A tyrosine on one of the target's loops offers a binder two things at once: an aromatic ring to lean on and a hydroxyl to hydrogen-bond with. It belongs to a cupin fold metalloprotein of the WbuC family, from Bacteroidota, addressed here by a 65-residue minibinder. All structures are predicted, and every verdict on binding is computed from them rather than measured.

Target, possibly one domain of the protein: MIKIDKQFTDKYIHLASSSERKRTNYNFHKEMSDTLQRMLNILNKNTYVQAHKHENPDKREVFIILTGKVLVVEFDDLGEITEHIILDRELGNYGCEIAPGTWHTIICMENNSVLYELKDGPYVVETDKQFAPWTPTEGDEGCDDFNKSIVGKIMNEV

Starting binder: KMDIQDLLANNGKTVSHFKTAEEFQEYLEELLESEDEESREDAEEFVANVPDFDRKAYFEYQRGI

Co-folded model of the target and the binder:
């Protein structure tokens, strides 16, 4: 049994904080061939996740919040926001399921946030993700502004 | 049994501490020569169970979403 408790998550929060990216995964699946991927995502406010979808092969994806605050956003093919949820246990928003072929991203709203993620395997780098063409690529200057724009749209619509 | 993530965590690191798979491989070589018996034995077990091409693929995958 691997216990996913505060001691476990605090360990990886600490390790992520000492890295240049201020993020890390922890994968419970040991091989890329595993058909059930289970992982932690440790995120900070400067983390950028380019909007993407899982299609051909189709992959189911689930996010559950363990600690912190993470915005999950879905888009249509034109890049317009179609759905969102602010994952936060204090708000009673515990998780979401992402249908295959749905454009989505995650935006960390609170440092040291931890998601539990499930996704269909196997992992093949060439086919795992299709990146949304209307979004900046990781490392581009526009990444932070893109995330701020999405958060601003969502927070002002409430 | 032995996992790249467990090996790195036992030594205070994650894959996010490395910019490239080559930097990770250099660190792994340092662990294989470590005076710390536990770190050296863990590194030896990892390289025995994970072929070189799989180490690069694991590194790239472990960098996350």
């Amino acid at each position: 049994m691997i216990k996913i408790d505060k001691q476990f998550t605090d360990k990886y929060i600490h390790l992520a904080s000492s890295s240049e990216r201020k993020r890390t995964n922890y994968n419970f699946h040991k091989e890329m061939s595993d058909t059930l991927q289970r992982m932690l995502n440790i995120l900070n406010k400067n983390t950028y996740v380019q909007a993407h979808k899982h299609e051909n092969p189709d992959k189911r994806e689930v996010f559950i919040i363990l600690t912190g605050k993470v915005l999950v956003v879905e888009f249509d093919d034109l890049g317009e926001i179609t759905e969102h949820i602010i994952l936060d246990r204090e708000l009673g928003n515990y998780g979401c399921e992402i249908a295959p072929g749905t454009w989505h991203t995650i935006i960390c709203m609170e440092n040291n946030s931890v998601l539990y993620e499930l996704k269909d395997g196997p992992y093949v780098v060439e086919t795992d993700k299709q990146f949304a063409p209307w979004t900046p690529t990781e490392g581009d200057e526009g990444c932070d502004d893109f995330n701020k724009s999405i958060v601003g749209k969502i927070m002002n619509e409430v | 049994k032995m996992d790249i993530q467990d090996l790195l965590a036992n030594n205070g690191k994650t894959v996010s501490h490395f910019k490239t798979a080559e930097e990770f491989q250099e660190y792994l070589e340092e662990l294989l020569e470590s005076e710390d018996e536990e770190s050296r034995e863990d590194a030896e077990e990892f390289v025995a169970n994970v072929p070189d091409f799989d180490r690069k693929a694991y590194f790239e995958y472990q960098r996350g979403i």

That tyrosine is the target's Y123, and the binder's Y61 starts out against it. Elsewhere, binder D3 pairs with target K30, Q5 rests on target Y26 and N27, and T14 hydrogen-bonds to target T24. Each candidate is compared with the template, the best design so far. Swaps are always in the binder, and the partners they touch belong to the target.

Q: What comes of E to F at position 60, Q to Y at 62 and G to S at 64?

A: Predicted binding is improved, and this becomes the template. In the binder's fourth helix, F60 finds V125 where glutamate had no steady partner, while Y62 still rests on N27 without glutamine's hydrogen bond. On the tail, S64 bonds to N25. Either gain could be responsible.

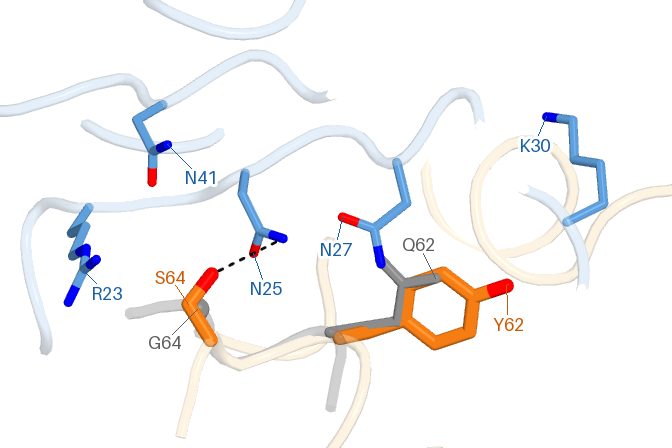
G to S at 64 and Q to Y at 62 near target N25 and N27, with old side chains gray, new ones orange and target residues blue. Each close-up shows one of several predicted models, with close polar atoms joined by dashes; the description keeps to bonds found in a majority of the models.

Q: How about Y to H at position 58 and I to M at 65?

A: Predicted binding is essentially unchanged, so the template stays. H58 meets M32 as tyrosine did. The terminal M65 reaches V49 and I106, which isoleucine was missing, yet the extra packing brings no clear benefit.

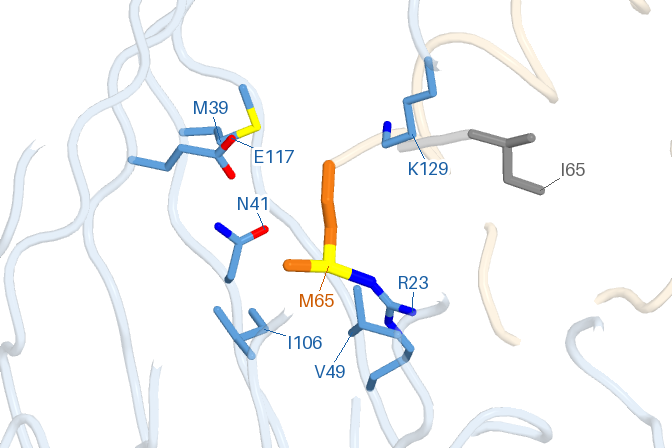
I to M at 65 near target V49 and I106, with the old binder laid onto the new pose.

Q: And A to G at position 9, K to E at 13 and S to Y at 64?

A: The candidate ranks far worse, with no reliable placement on the target. A9 and K13 were only grazing the surface. Glycine may loosen the first helix, or tyrosine may be too bulky for serine's spot beside N25.

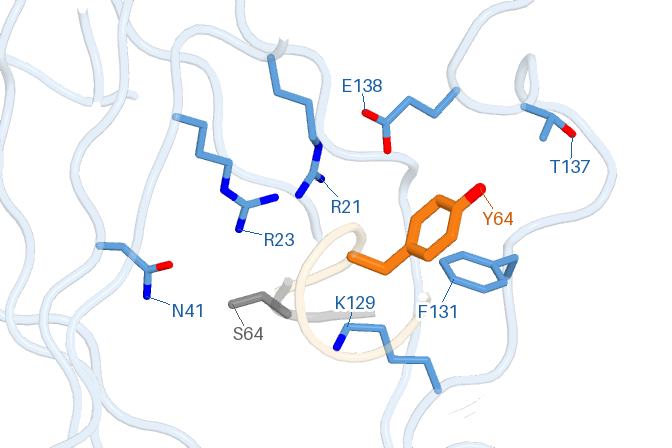
S to Y at 64 near target R23, N41 and K129.

Q: What follows from D to V at position 3, A to M at 57 and I to L at 65?

A: Predicted affinity decreases. M57 adds contact with V125, and L65 reaches N41, V49 and I106. Uncharged V3, however, cannot keep the salt bridge to K30, a loss that may outweigh the new packing.

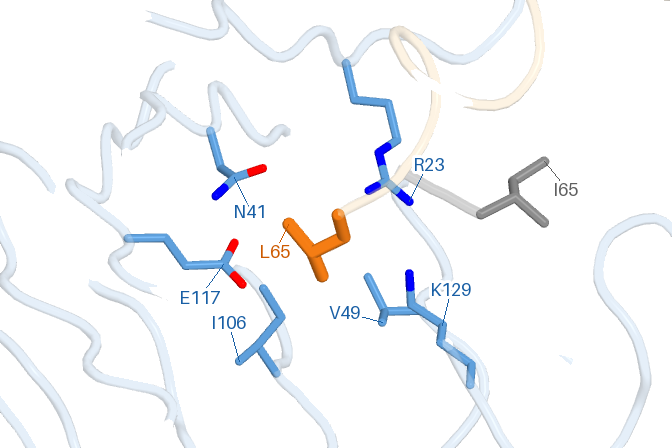
I to L at 65 near target N41, V49 and I106, with the old binder laid onto the new pose.

Q: Where do A to M at position 9, K to S at 19 and Y to K at 62 lead?

A: This scores far below the template, and the model cannot settle on a complex. K19 had been touching E20 and Y62 touching N27, while A9 had little contact. Nothing singles out one swap.

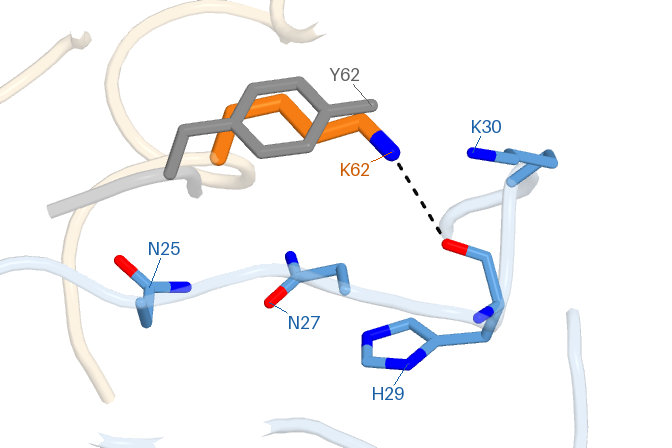
Y to K at 62 near target N25 and N27.

Q: What about Y to K at position 62 with R to E at 63?

A: Predicted affinity increases, and both swaps carry forward. R63 sat beside the like-charged R21, whereas E63 forms a salt bridge with K129 and a hydrogen bond to Y123. K62 leaves N27 and inherits the awkward place by R21, so the charge reversal seems the likelier help. Binder F60 also shifts from V125 to H29, and its backbone bonds to N27.

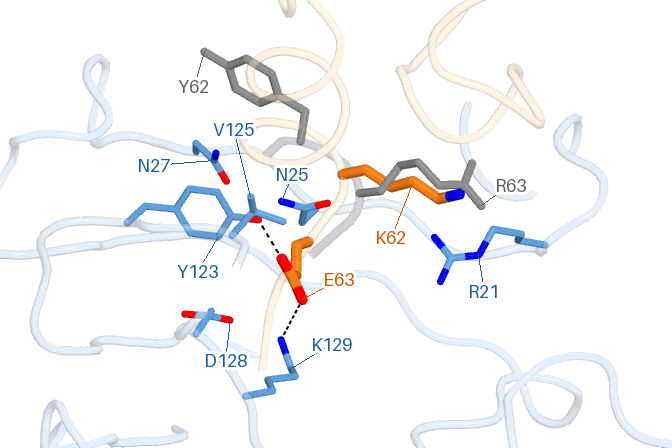
R to E at 63 and Y to K at 62 among target R21, Y123 and K129.

Q: How do Q to I at position 5, Y to N at 61 and S to R at 64 fare?

A: Predicted binding is sharply reduced, and no trustworthy pose emerges. All three old residues made hydrogen bonds: Q5 to the backbone of N27, Y61 through its own backbone to N25, and S64 to R23 and N41. Disturbing them together may be too much.

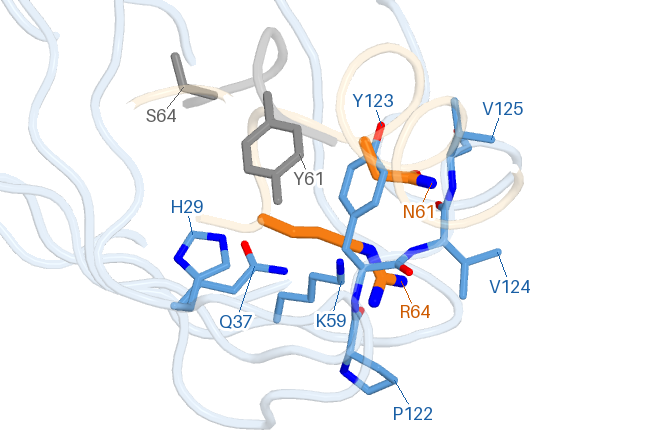
S to R at 64 and Y to N at 61 near target H29 and Y123, with the variant laid onto the earlier pose.

Q: What happens with K to A at position 19, E to W at 63 and S to R at 64?

A: The combination is computed to be unfavorable. A19 loses the salt bridge to E20, W63 gives up Y123 and K129, and R64 keeps only a backbone bond to K129. These polar partners seem poorly served by the replacements.

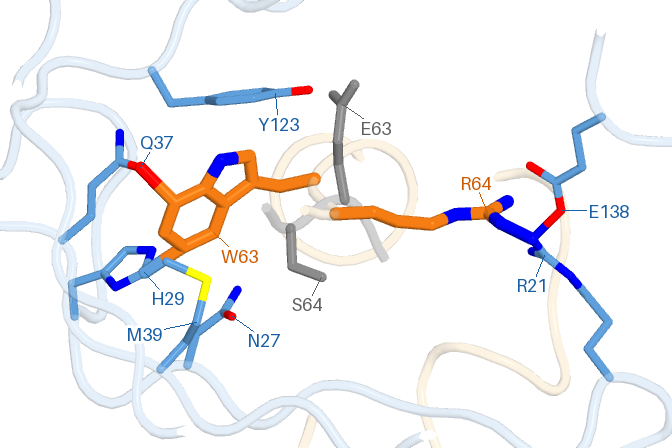
S to R at 64 and E to W at 63 near target R21, M39 and Y123.

Q: And D to E at position 3 with F to Y at 60?

A: This ranks worse. E3 preserves the K30 salt bridge, which points suspicion at position 60. Phenylalanine lay against H29, K30, E31, M32 and Y123, but tyrosine retains only Y123, and the binder's backbone bonds to N25 and N27 disappear. The added hydroxyl may not fit there.

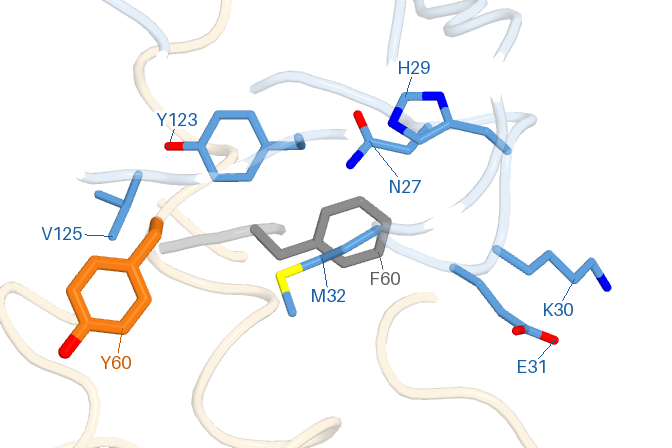
F to Y at 60 beside target H29, M32 and Y123.

Q: What do Q to N at position 5, K to M at 56 and A to L at 57 bring?

A: Predicted affinity decreases steeply. The shorter N5 still bonds to the backbone of N27 but no longer packs against that residue. M56 finds no lasting partner, L57 meets M32, and binder F60 loses its backbone bond to N27. The blame could be shared.

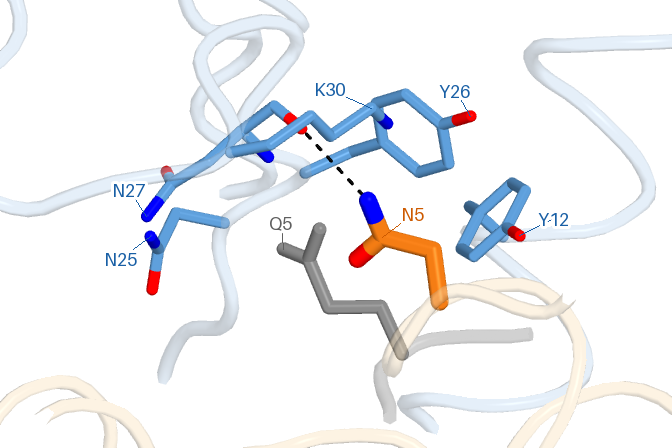
Q to N at 5 beside target Y26 and N27.

Q: How about K to R at position 19, K to Q at 56 and E to D at 63?

A: The candidate ranks about level, and the template is kept. R19 maintains the E20 salt bridge, and Q56 settles against M32 and V125. D63 holds Y123 but trades the K129 salt bridge for a backbone bond to N25, so gains and losses may cancel.

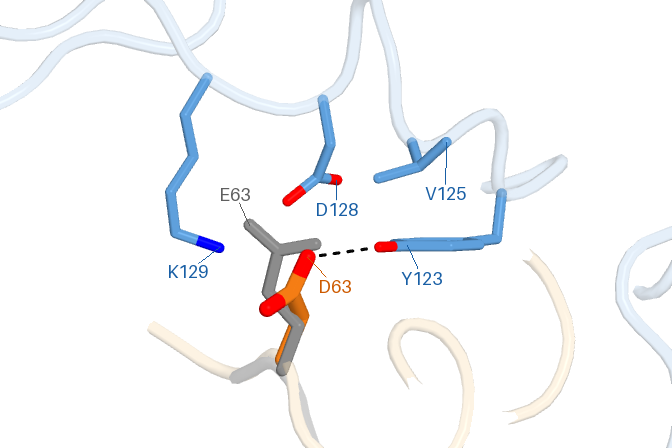
E to D at 63 near target Y123, D128 and K129.

Q: What comes of F to L at position 59, Y to F at 61 and I to L at 65?

A: It scores above the template and replaces it. L59 eases away from V125, and F61 keeps the backbone bond to N25. L65 packs on N41, target F63 and I106 as isoleucine did, though without V49. These contacts do not explain the gain.

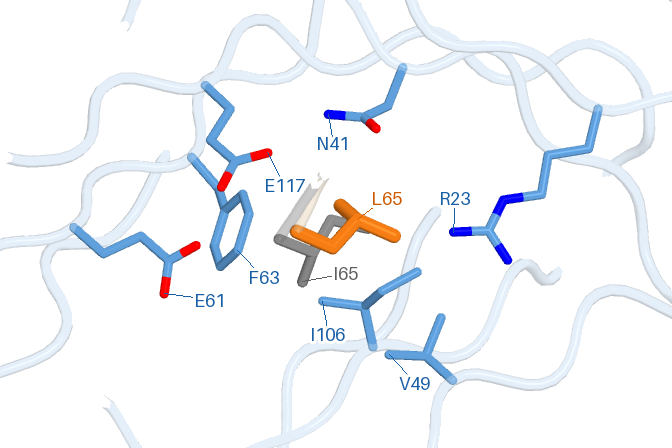
I to L at 65 among target N41, F63 and I106.

Q: And F to D at position 61 with L to Y at 65?

A: Predicted binding is greatly reduced. D61 loses the N25 bond and touches M32 instead, while neighboring F60 lets go of N27, K30 and E31. Y65 still packs against N41 and I106, so losing the ring at 61 looks the likelier cause.

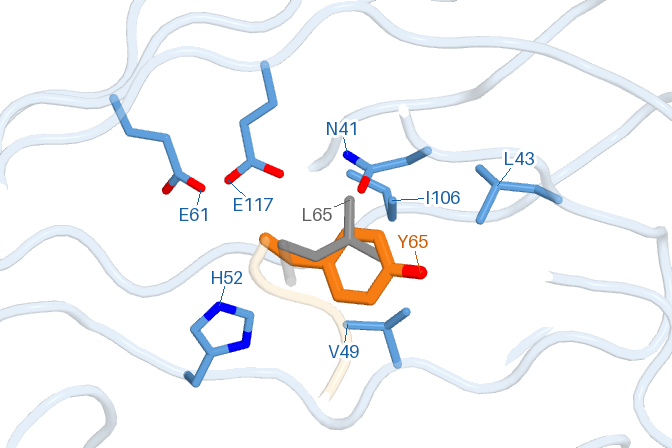
L to Y at 65 among target N41, V49 and I106.

Q: What about K to R at position 19 and F to R at 61?

A: The pair is computed to be strongly unfavorable. Either side chain at 19 only brushes E20. R61 drops the N25 bond, and binder F60 comes away from N27 and H29. Since R19 was tolerated earlier, position 61 is the main suspect.

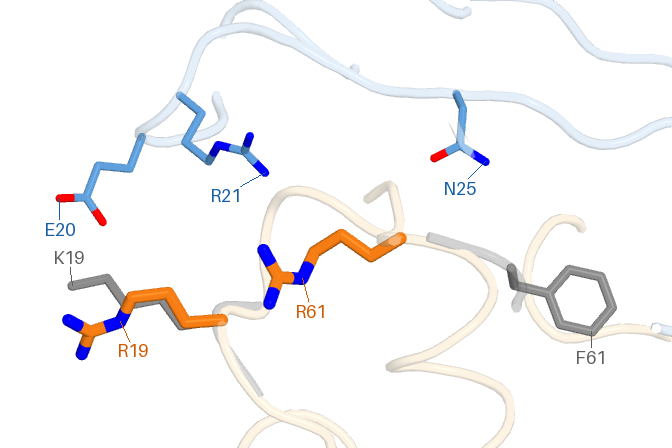
F to R at 61 and K to R at 19 near target E20 and N25, with the old binder laid onto the new pose.

Q: How do Q to N at position 5 and F to T at 61 fare?

A: They score far below the template. N5 again loses packing on N27, T61 loses the N25 bond, and binder F60 slips off N27, H29 and K30. Any of these residues has a backbone to bond with, so the ring at 61 may work by holding that backbone in position.

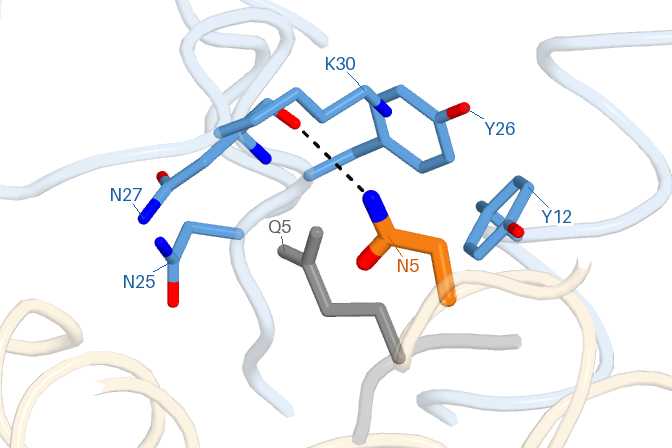
Q to N at 5 near target Y12, Y26 and N27.

Q: What follows from Y to F at position 58 and K to Y at 62?

A: Predicted binding is improved, and both swaps are kept. Neither ring at 58 has a steady partner. K62 only skimmed N25, whereas Y62 lies against R21 and hydrogen-bonds to it, and binder S16 gains contact with E20 and R21. A neutral ring plausibly suits that arginine better than another positive charge.

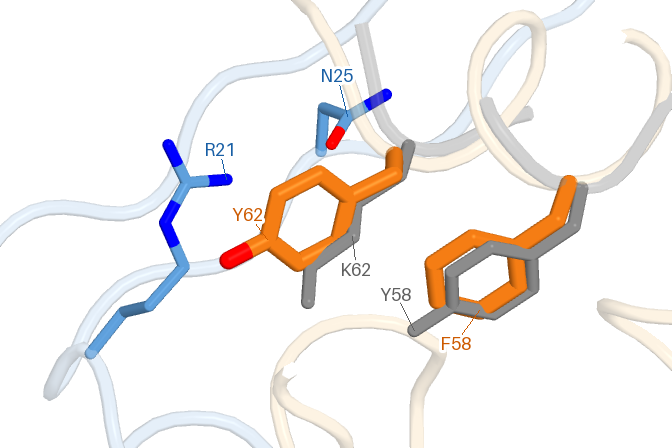
K to Y at 62 and Y to F at 58 near target R21 and N25.

That candidate is the best overall, ranking far better than the start with a confidently predicted interface.

Final binder: KMDIQDLLANNGKTVSHFKTAEEFQEYLEELLESEDEESREDAEEFVANVPDFDRKAFLFFYESL

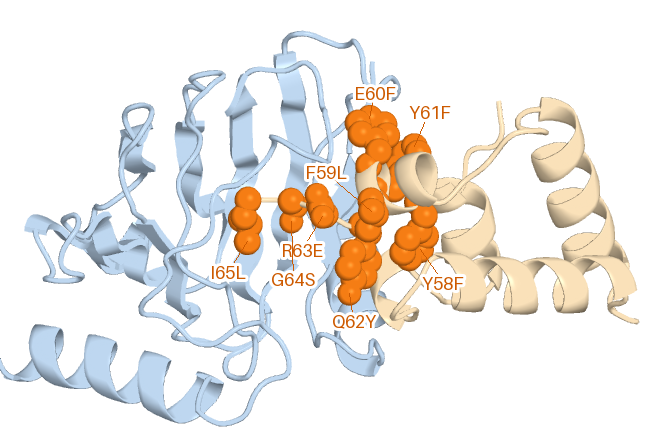
The whole final complex, with the target pale blue, the binder pale orange and side chains that differ from the start as orange spheres.

The predictions favor a binder whose last helix and tail carry much of the interface, although no swap is tested alone. They favor phenylalanine at 60 against target H29 through M32, and an aromatic ring at 61, with these residues' backbones bonded to target N27 and N25. Next come tyrosine at 62 for target R21, an acid at 63 for Y123, a small serine at 64 by N41, and a non-aromatic hydrophobic side chain at 65 against I106. Toward the other end, they favor an acid at 3 for target K30 and glutamine at 5 on Y26 and N27, while binder T14, S16 and H17 hold the target's stretch from S18 to T24.

The models argue against shortening or replacing Q5, adding a hydroxyl at 60, removing the ring at 61 and putting bulky side chains at 63 or 64. Extra hydrophobic contact is not reliably rewarded, particularly when it comes at the cost of a salt bridge or a backbone hydrogen bond.